Researcher: The target is NADPH-dependent 7-cyano-7-deazaguanine reductase from unclassified Elusimicrobiota, possibly just one domain of it: MTNDEKSKLSRKGLDVRLPEMDVFPNLFPGYRVTLSVPEYTSLCPKTGQPDFGTLTLAYVPGRWCVELKSFKLYIHAYRNVGISYENAVNRVLRDFVRACRPKWACLKGEFTPRGGIRSVVEAESGRRPKGFTRRSEVL

The starting design is a 63-residue minibinder: GPDYRYIIELLLAGKSPKPRILEKQGVSAEEIDAMFDAVKELQAKGMSPEEIIAELLRRFRRQ

Where do they meet?

Modeller: Computation, rather than experiment, supplies every structure and binding outcome here. The target's site comprises loop residues R17, L18, E20, M21, D22, R63 and R101, strand residues V23, F24, P25 and W64, and helical R98 and A99.

The binder's L11, S16 and F36 gather around target W64. Its K18 and R20 form salt bridges with target D22 and E20 respectively, while P19 rests on target R98 and A99. From the binder's third helix, A29 touches target R101, D33 pairs with R63 and R101, and D37 with R63.

Researcher: Tell me what F36->W does to affinity for the target.

Modeller: It is predicted to raise it, so this variant becomes the parent sequence. Both rings lie against target P25, R63 and W64; the larger indole probably covers that patch more fully.

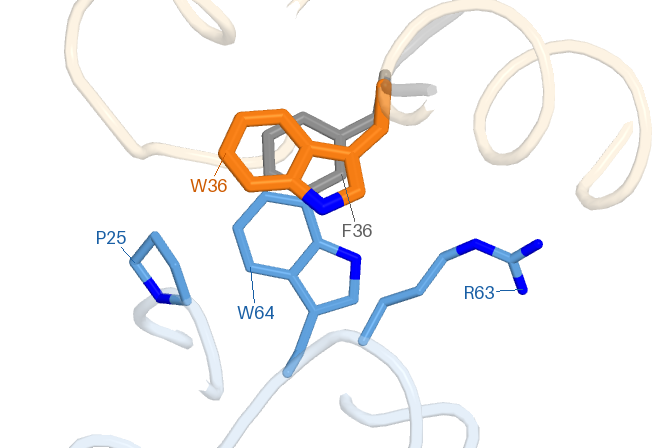
F36->W, with the old side chain gray, the new one orange, and target P25, R63 and W64 blue. Only one of the repeated predictions is pictured each time, with dashes for its possible hydrogen bonds; the text counts only contacts that most of the models share.

Researcher: Give me a call on P19->N: keep, cut, or indifferent?

Modeller: Indifferent; predicted binding is about flat, so proline stays. In the second helix, asparagine trades packing against target R98 and A99 for hydrogen bonds, one from its backbone to E20 and one to R98's backbone. Binder D33 also settles against target R101. The gains and losses seem to cancel.

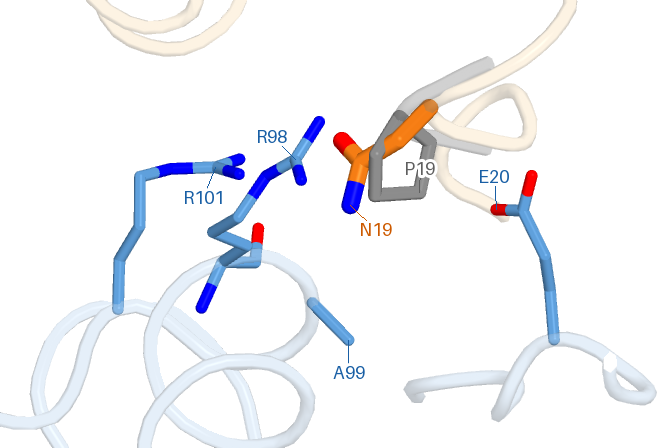
P19->N beside target E20, R98, A99 and R101.

Researcher: How does P19->K/E23->R compare with the parent sequence in affinity?

Modeller: It falls far short in the prediction, with no reliable bound arrangement. Binder P19 lies against target R98, and binder E23 forms a salt bridge with it. Two positive side chains there may repel that arginine, though neither swap is tested alone.

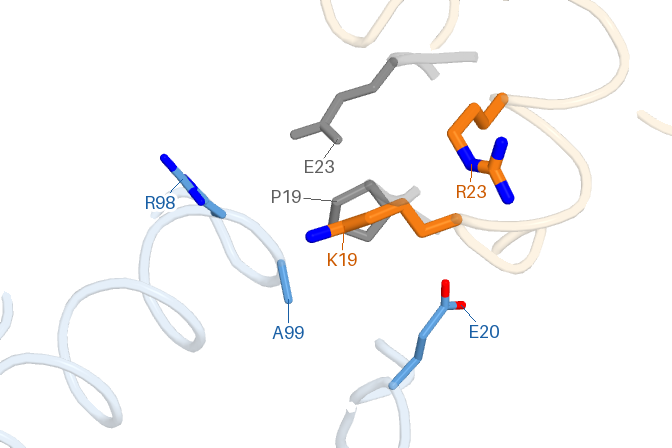
P19->K/E23->R with target E20, R98 and A99.

Researcher: Is A29->D worth pursuing for binding?

Modeller: No, it is expected to bind far worse. Alanine only grazes target R101, and although aspartate looks like a natural partner for arginine, the variant cannot be placed with confidence. Perhaps this spot has little room for a larger side chain.

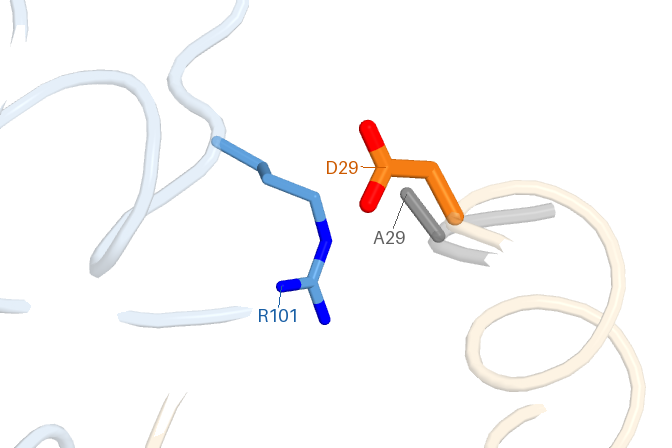
A29->D laid onto the parent's pose, near target R101.

Researcher: Would K15->F/W36->N tighten or loosen the grip on the target?

Modeller: Loosen it greatly, by prediction, leaving no dependable pose. The binder's loop residue K15 just brushes target W64, whereas W36 covers P25, R63 and W64. Exchanging that broad ring for a small polar group is the likelier cause, but the swaps aren't separated.

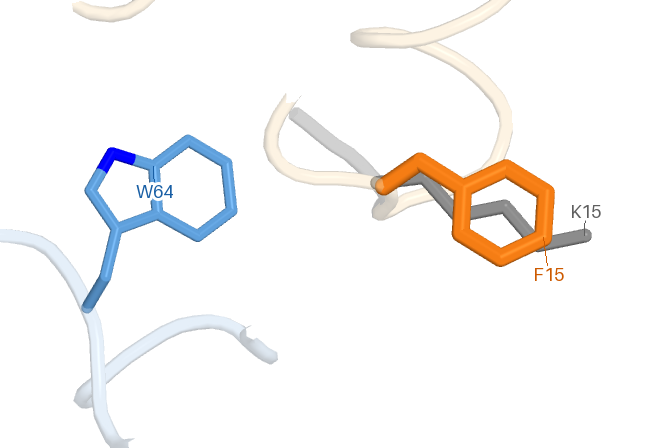
K15->F laid onto the parent's pose, near target W64.

Researcher: Tell me what S16->I does to affinity.

Modeller: It lowers predicted affinity sharply. Serine in this binder loop touches target W64, and isoleucine reaches V23 as well. Elsewhere, however, binder L11 leaves target W64, binder R20 loses its salt bridge to target E20, and binder W36 leaves target R63. The branched side chain may win its local contact by shifting the rest of the interface.

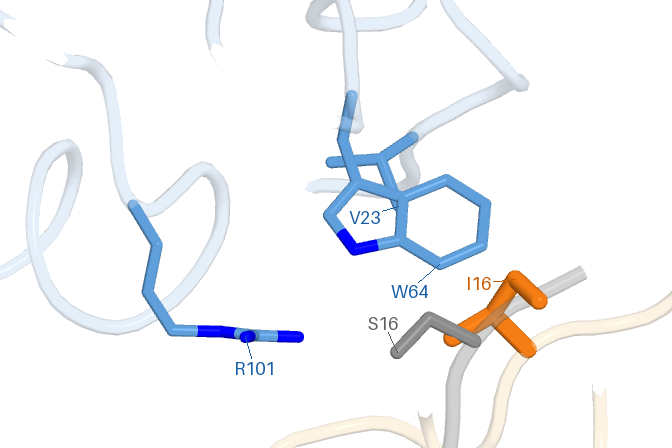
S16->I with target V23, W64 and R101.

Researcher: Keep, cut, or indifferent on K15->R/P19->S/R20->Q?

Modeller: Cut; modelled binding is much worse. Binder position 15 still only skims target W64, and serine exchanges proline's packing for hydrogen bonds to target E20. Glutamine keeps touching E20 but loses arginine's salt bridge to it, the hydrogen bond to target L18's backbone, and the contact with target R17. Those losses plausibly outweigh any relief from R17's like charge, though the other swaps may contribute.

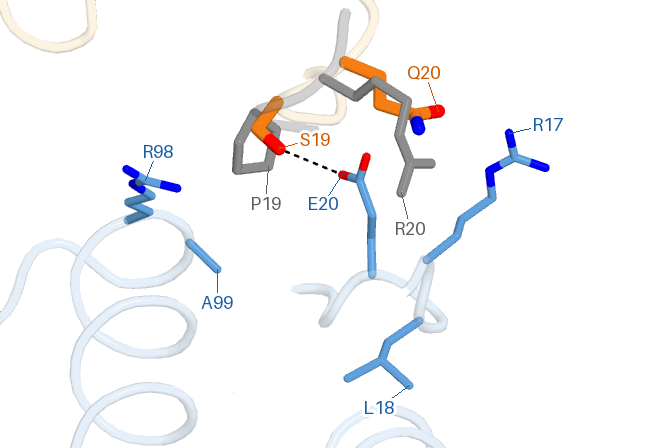
P19->S/R20->Q with target R17, L18, E20, R98 and A99.

Researcher: How does K18->L compare with the parent sequence?

Modeller: Its computed binding is far weaker, and no convincing complex emerges. From the binder's loop, lysine lies along target E20 and pairs with D22. Leucine offers hydrocarbon without the charge, which probably suits this acidic stretch poorly.

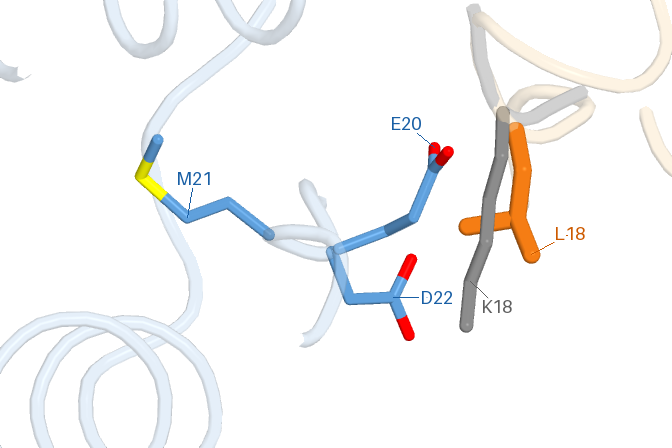
K18->L beside target E20, M21 and D22.

Researcher: Is K18->Y worth pursuing?

Modeller: No, predicted binding is far worse, again without a trustworthy pose. Tyrosine can both pack and donate a hydrogen bond, but apparently neither replaces lysine's salt bridge to target D22.

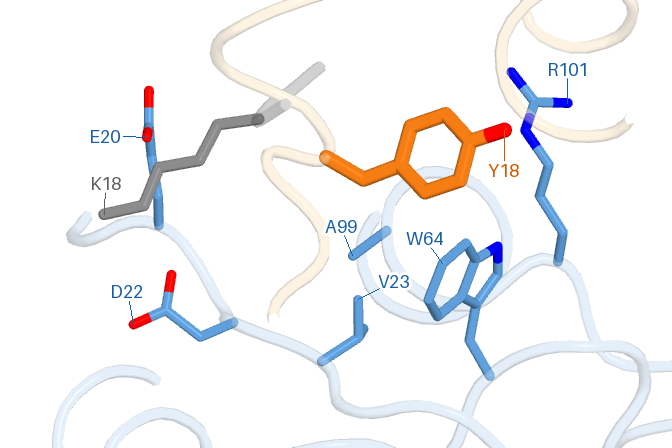
K18->Y with nearby target residues, including E20, D22 and W64.

Researcher: Would A29->G/K40->L tighten or loosen the grip?

Modeller: Tighten it, the prediction says, and both third-helix swaps join the parent sequence. Where alanine grazed target R101, glycine makes a backbone hydrogen bond to it. Binder D33 also gains packing against R101 and a hydrogen bond to target W64. Position 40 has no lasting target contact either way. Removing the methyl may let the helix sit closer, but leucine's share is unknown.

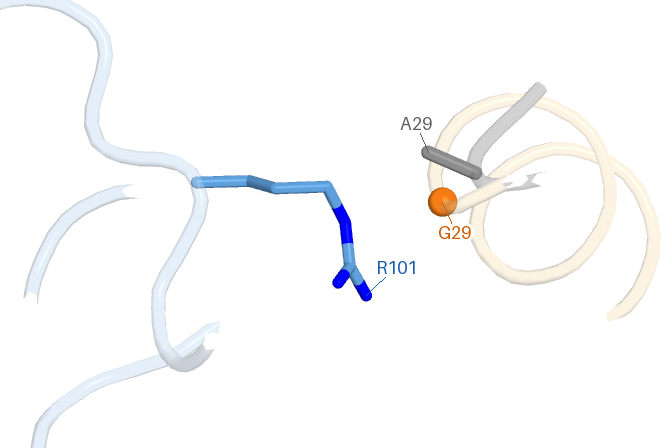
A29->G beside target R101.

Researcher: Tell me what L11->H/K18->R/D33->S does to affinity.

Modeller: It lowers computed affinity drastically, and the binder's placement becomes uncertain. Histidine puts a polar ring where the first helix's leucine meets target W64. Arginine preserves the charge facing target D22, but serine cannot form aspartate's salt bridges to target R63 and R101. That loss is a plausible cause, though any of the swaps could matter.

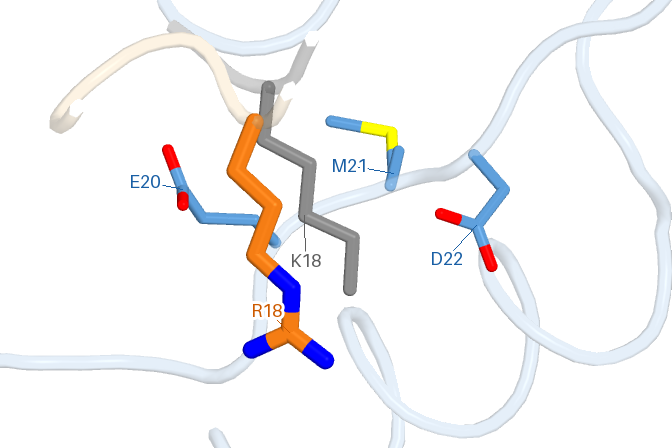
K18->R laid onto the parent's pose, with target E20, M21 and D22.

Researcher: Give me a call on I7->M.

Modeller: Keep; predicted binding improves, and M7 enters the parent sequence. Neither side chain at this first-helix position touches the target consistently, so the contacts don't explain the gain.

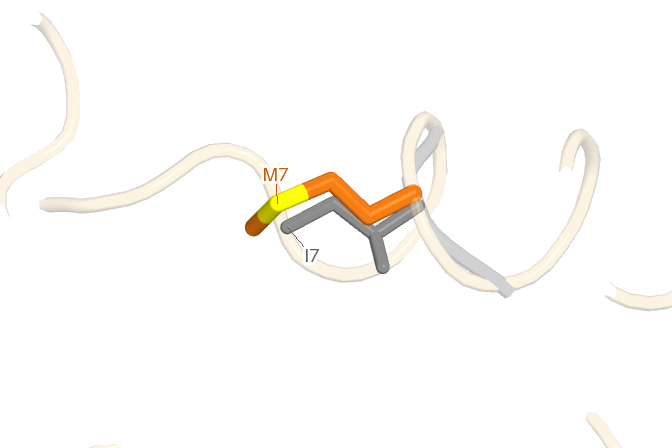
I7->M, with no target residue close enough to be drawn.

Researcher: How does R20->Y compare with the parent sequence?

Modeller: It falls short in modelled affinity. This second-helix position retains its backbone hydrogen bond to target E20, but loses the salt bridge, the packing against target R17 and E20, and the bond to L18's backbone. A neutral, rigid ring seems unable to match arginine's reach and charge.

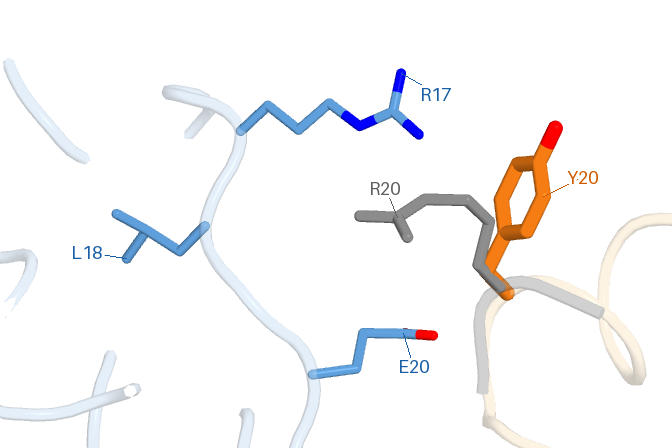
R20->Y beside target R17, L18 and E20.

Researcher: Is S16->P/I21->E/R61->A worth pursuing?

Modeller: Yes, it is predicted to bind better, and all three swaps carry forward. In the parent sequence, S16 touches target W64 and now hydrogen-bonds to R101. Proline gives up that bond and lies against target V23 and W64. Isoleucine reaches the same pair and fares badly, so proline's compact, loop-stiffening ring may be what matters. Binder positions 21, in the second helix, and 61, in a loop, make no persistent target contact before or after, yet could still contribute.

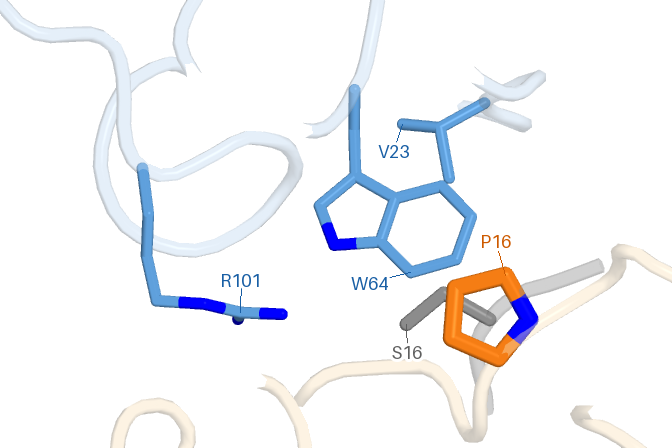
S16->P with target V23, W64 and R101.

Researcher: Would D33->G tighten or loosen the grip?

Modeller: It is expected to loosen it severely, with no credible docking left. Binder D33 packs and forms salt bridges with target R63 and R101, and hydrogen-bonds to W64. Glycine has no side chain for that work and may also weaken the helix.

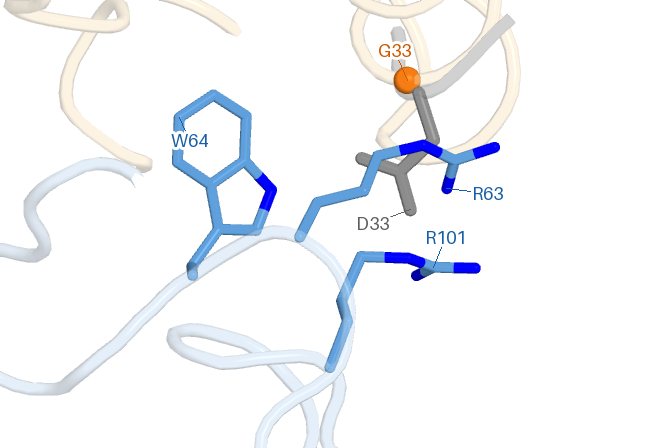
D33->G with target R63, W64 and R101.

Researcher: Tell me what G29->Q does to affinity.

Modeller: It lowers predicted affinity steeply. Glutamine lies against target R101, but glycine's backbone hydrogen bond disappears. Together with the aspartate variant, this suggests that close approach matters more here than added side-chain contact.

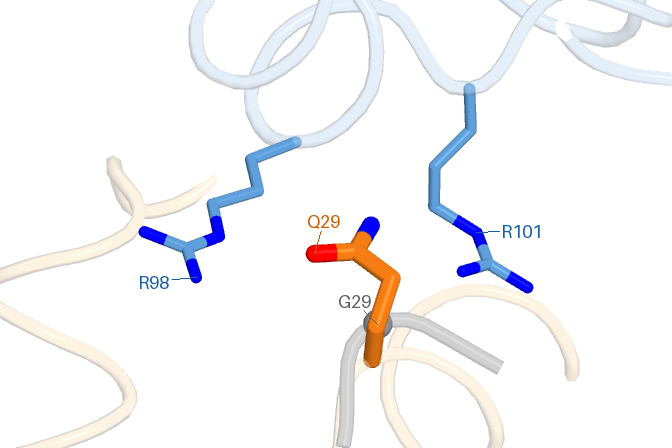
G29->Q beside target R98 and R101.

Researcher: Which design comes out best overall?

Modeller: The one carrying I7->M/S16->P/I21->E/A29->G/F36->W/K40->L/R61->A. It is predicted to bind far better than the start, with a confidently modelled interface. Its sequence is: GPDYRYMIELLLAGKPPKPRELEKQGVSGEEIDAMWDAVLELQAKGMSPEEIIAELLRRFARQ

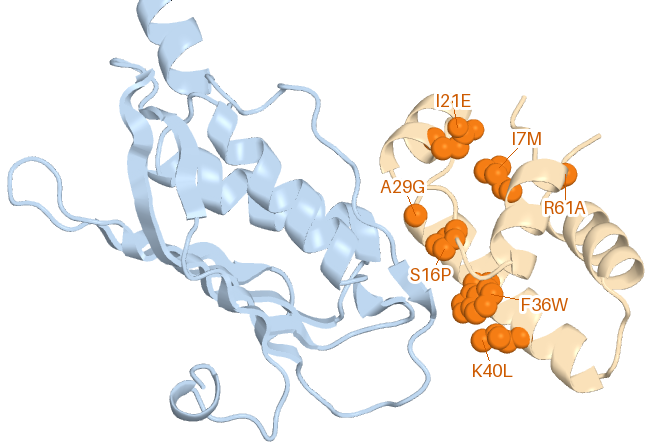
The whole final complex, with the target pale blue, the binder pale orange, and side chains that differ from the start as orange spheres.

Researcher: What does this target want from a binder?

Modeller: The predictions favor nonpolar packing around target W64, flanked by complementary charges. The binder supplies that packing through a large aromatic at 36, leucine at 11 and proline at 16. Its K18 and R20 serve the target's acidic D22 and E20, while its D33 pairs with target R63 and R101, supported at R63 by D37, which is never varied.

They also favor glycine at binder position 29, although that swap and proline 16 each arrive with others, and methionine at 7, for reasons the contacts leave open. Position 19 accepts proline or asparagine. They disfavor removing the charges at 18, 20 or 33, putting aspartate or glutamine at 29, and placing isoleucine at 16. Less certainly, because the swaps come in combination, they argue against a small polar residue at 36 and positive charges facing target R98.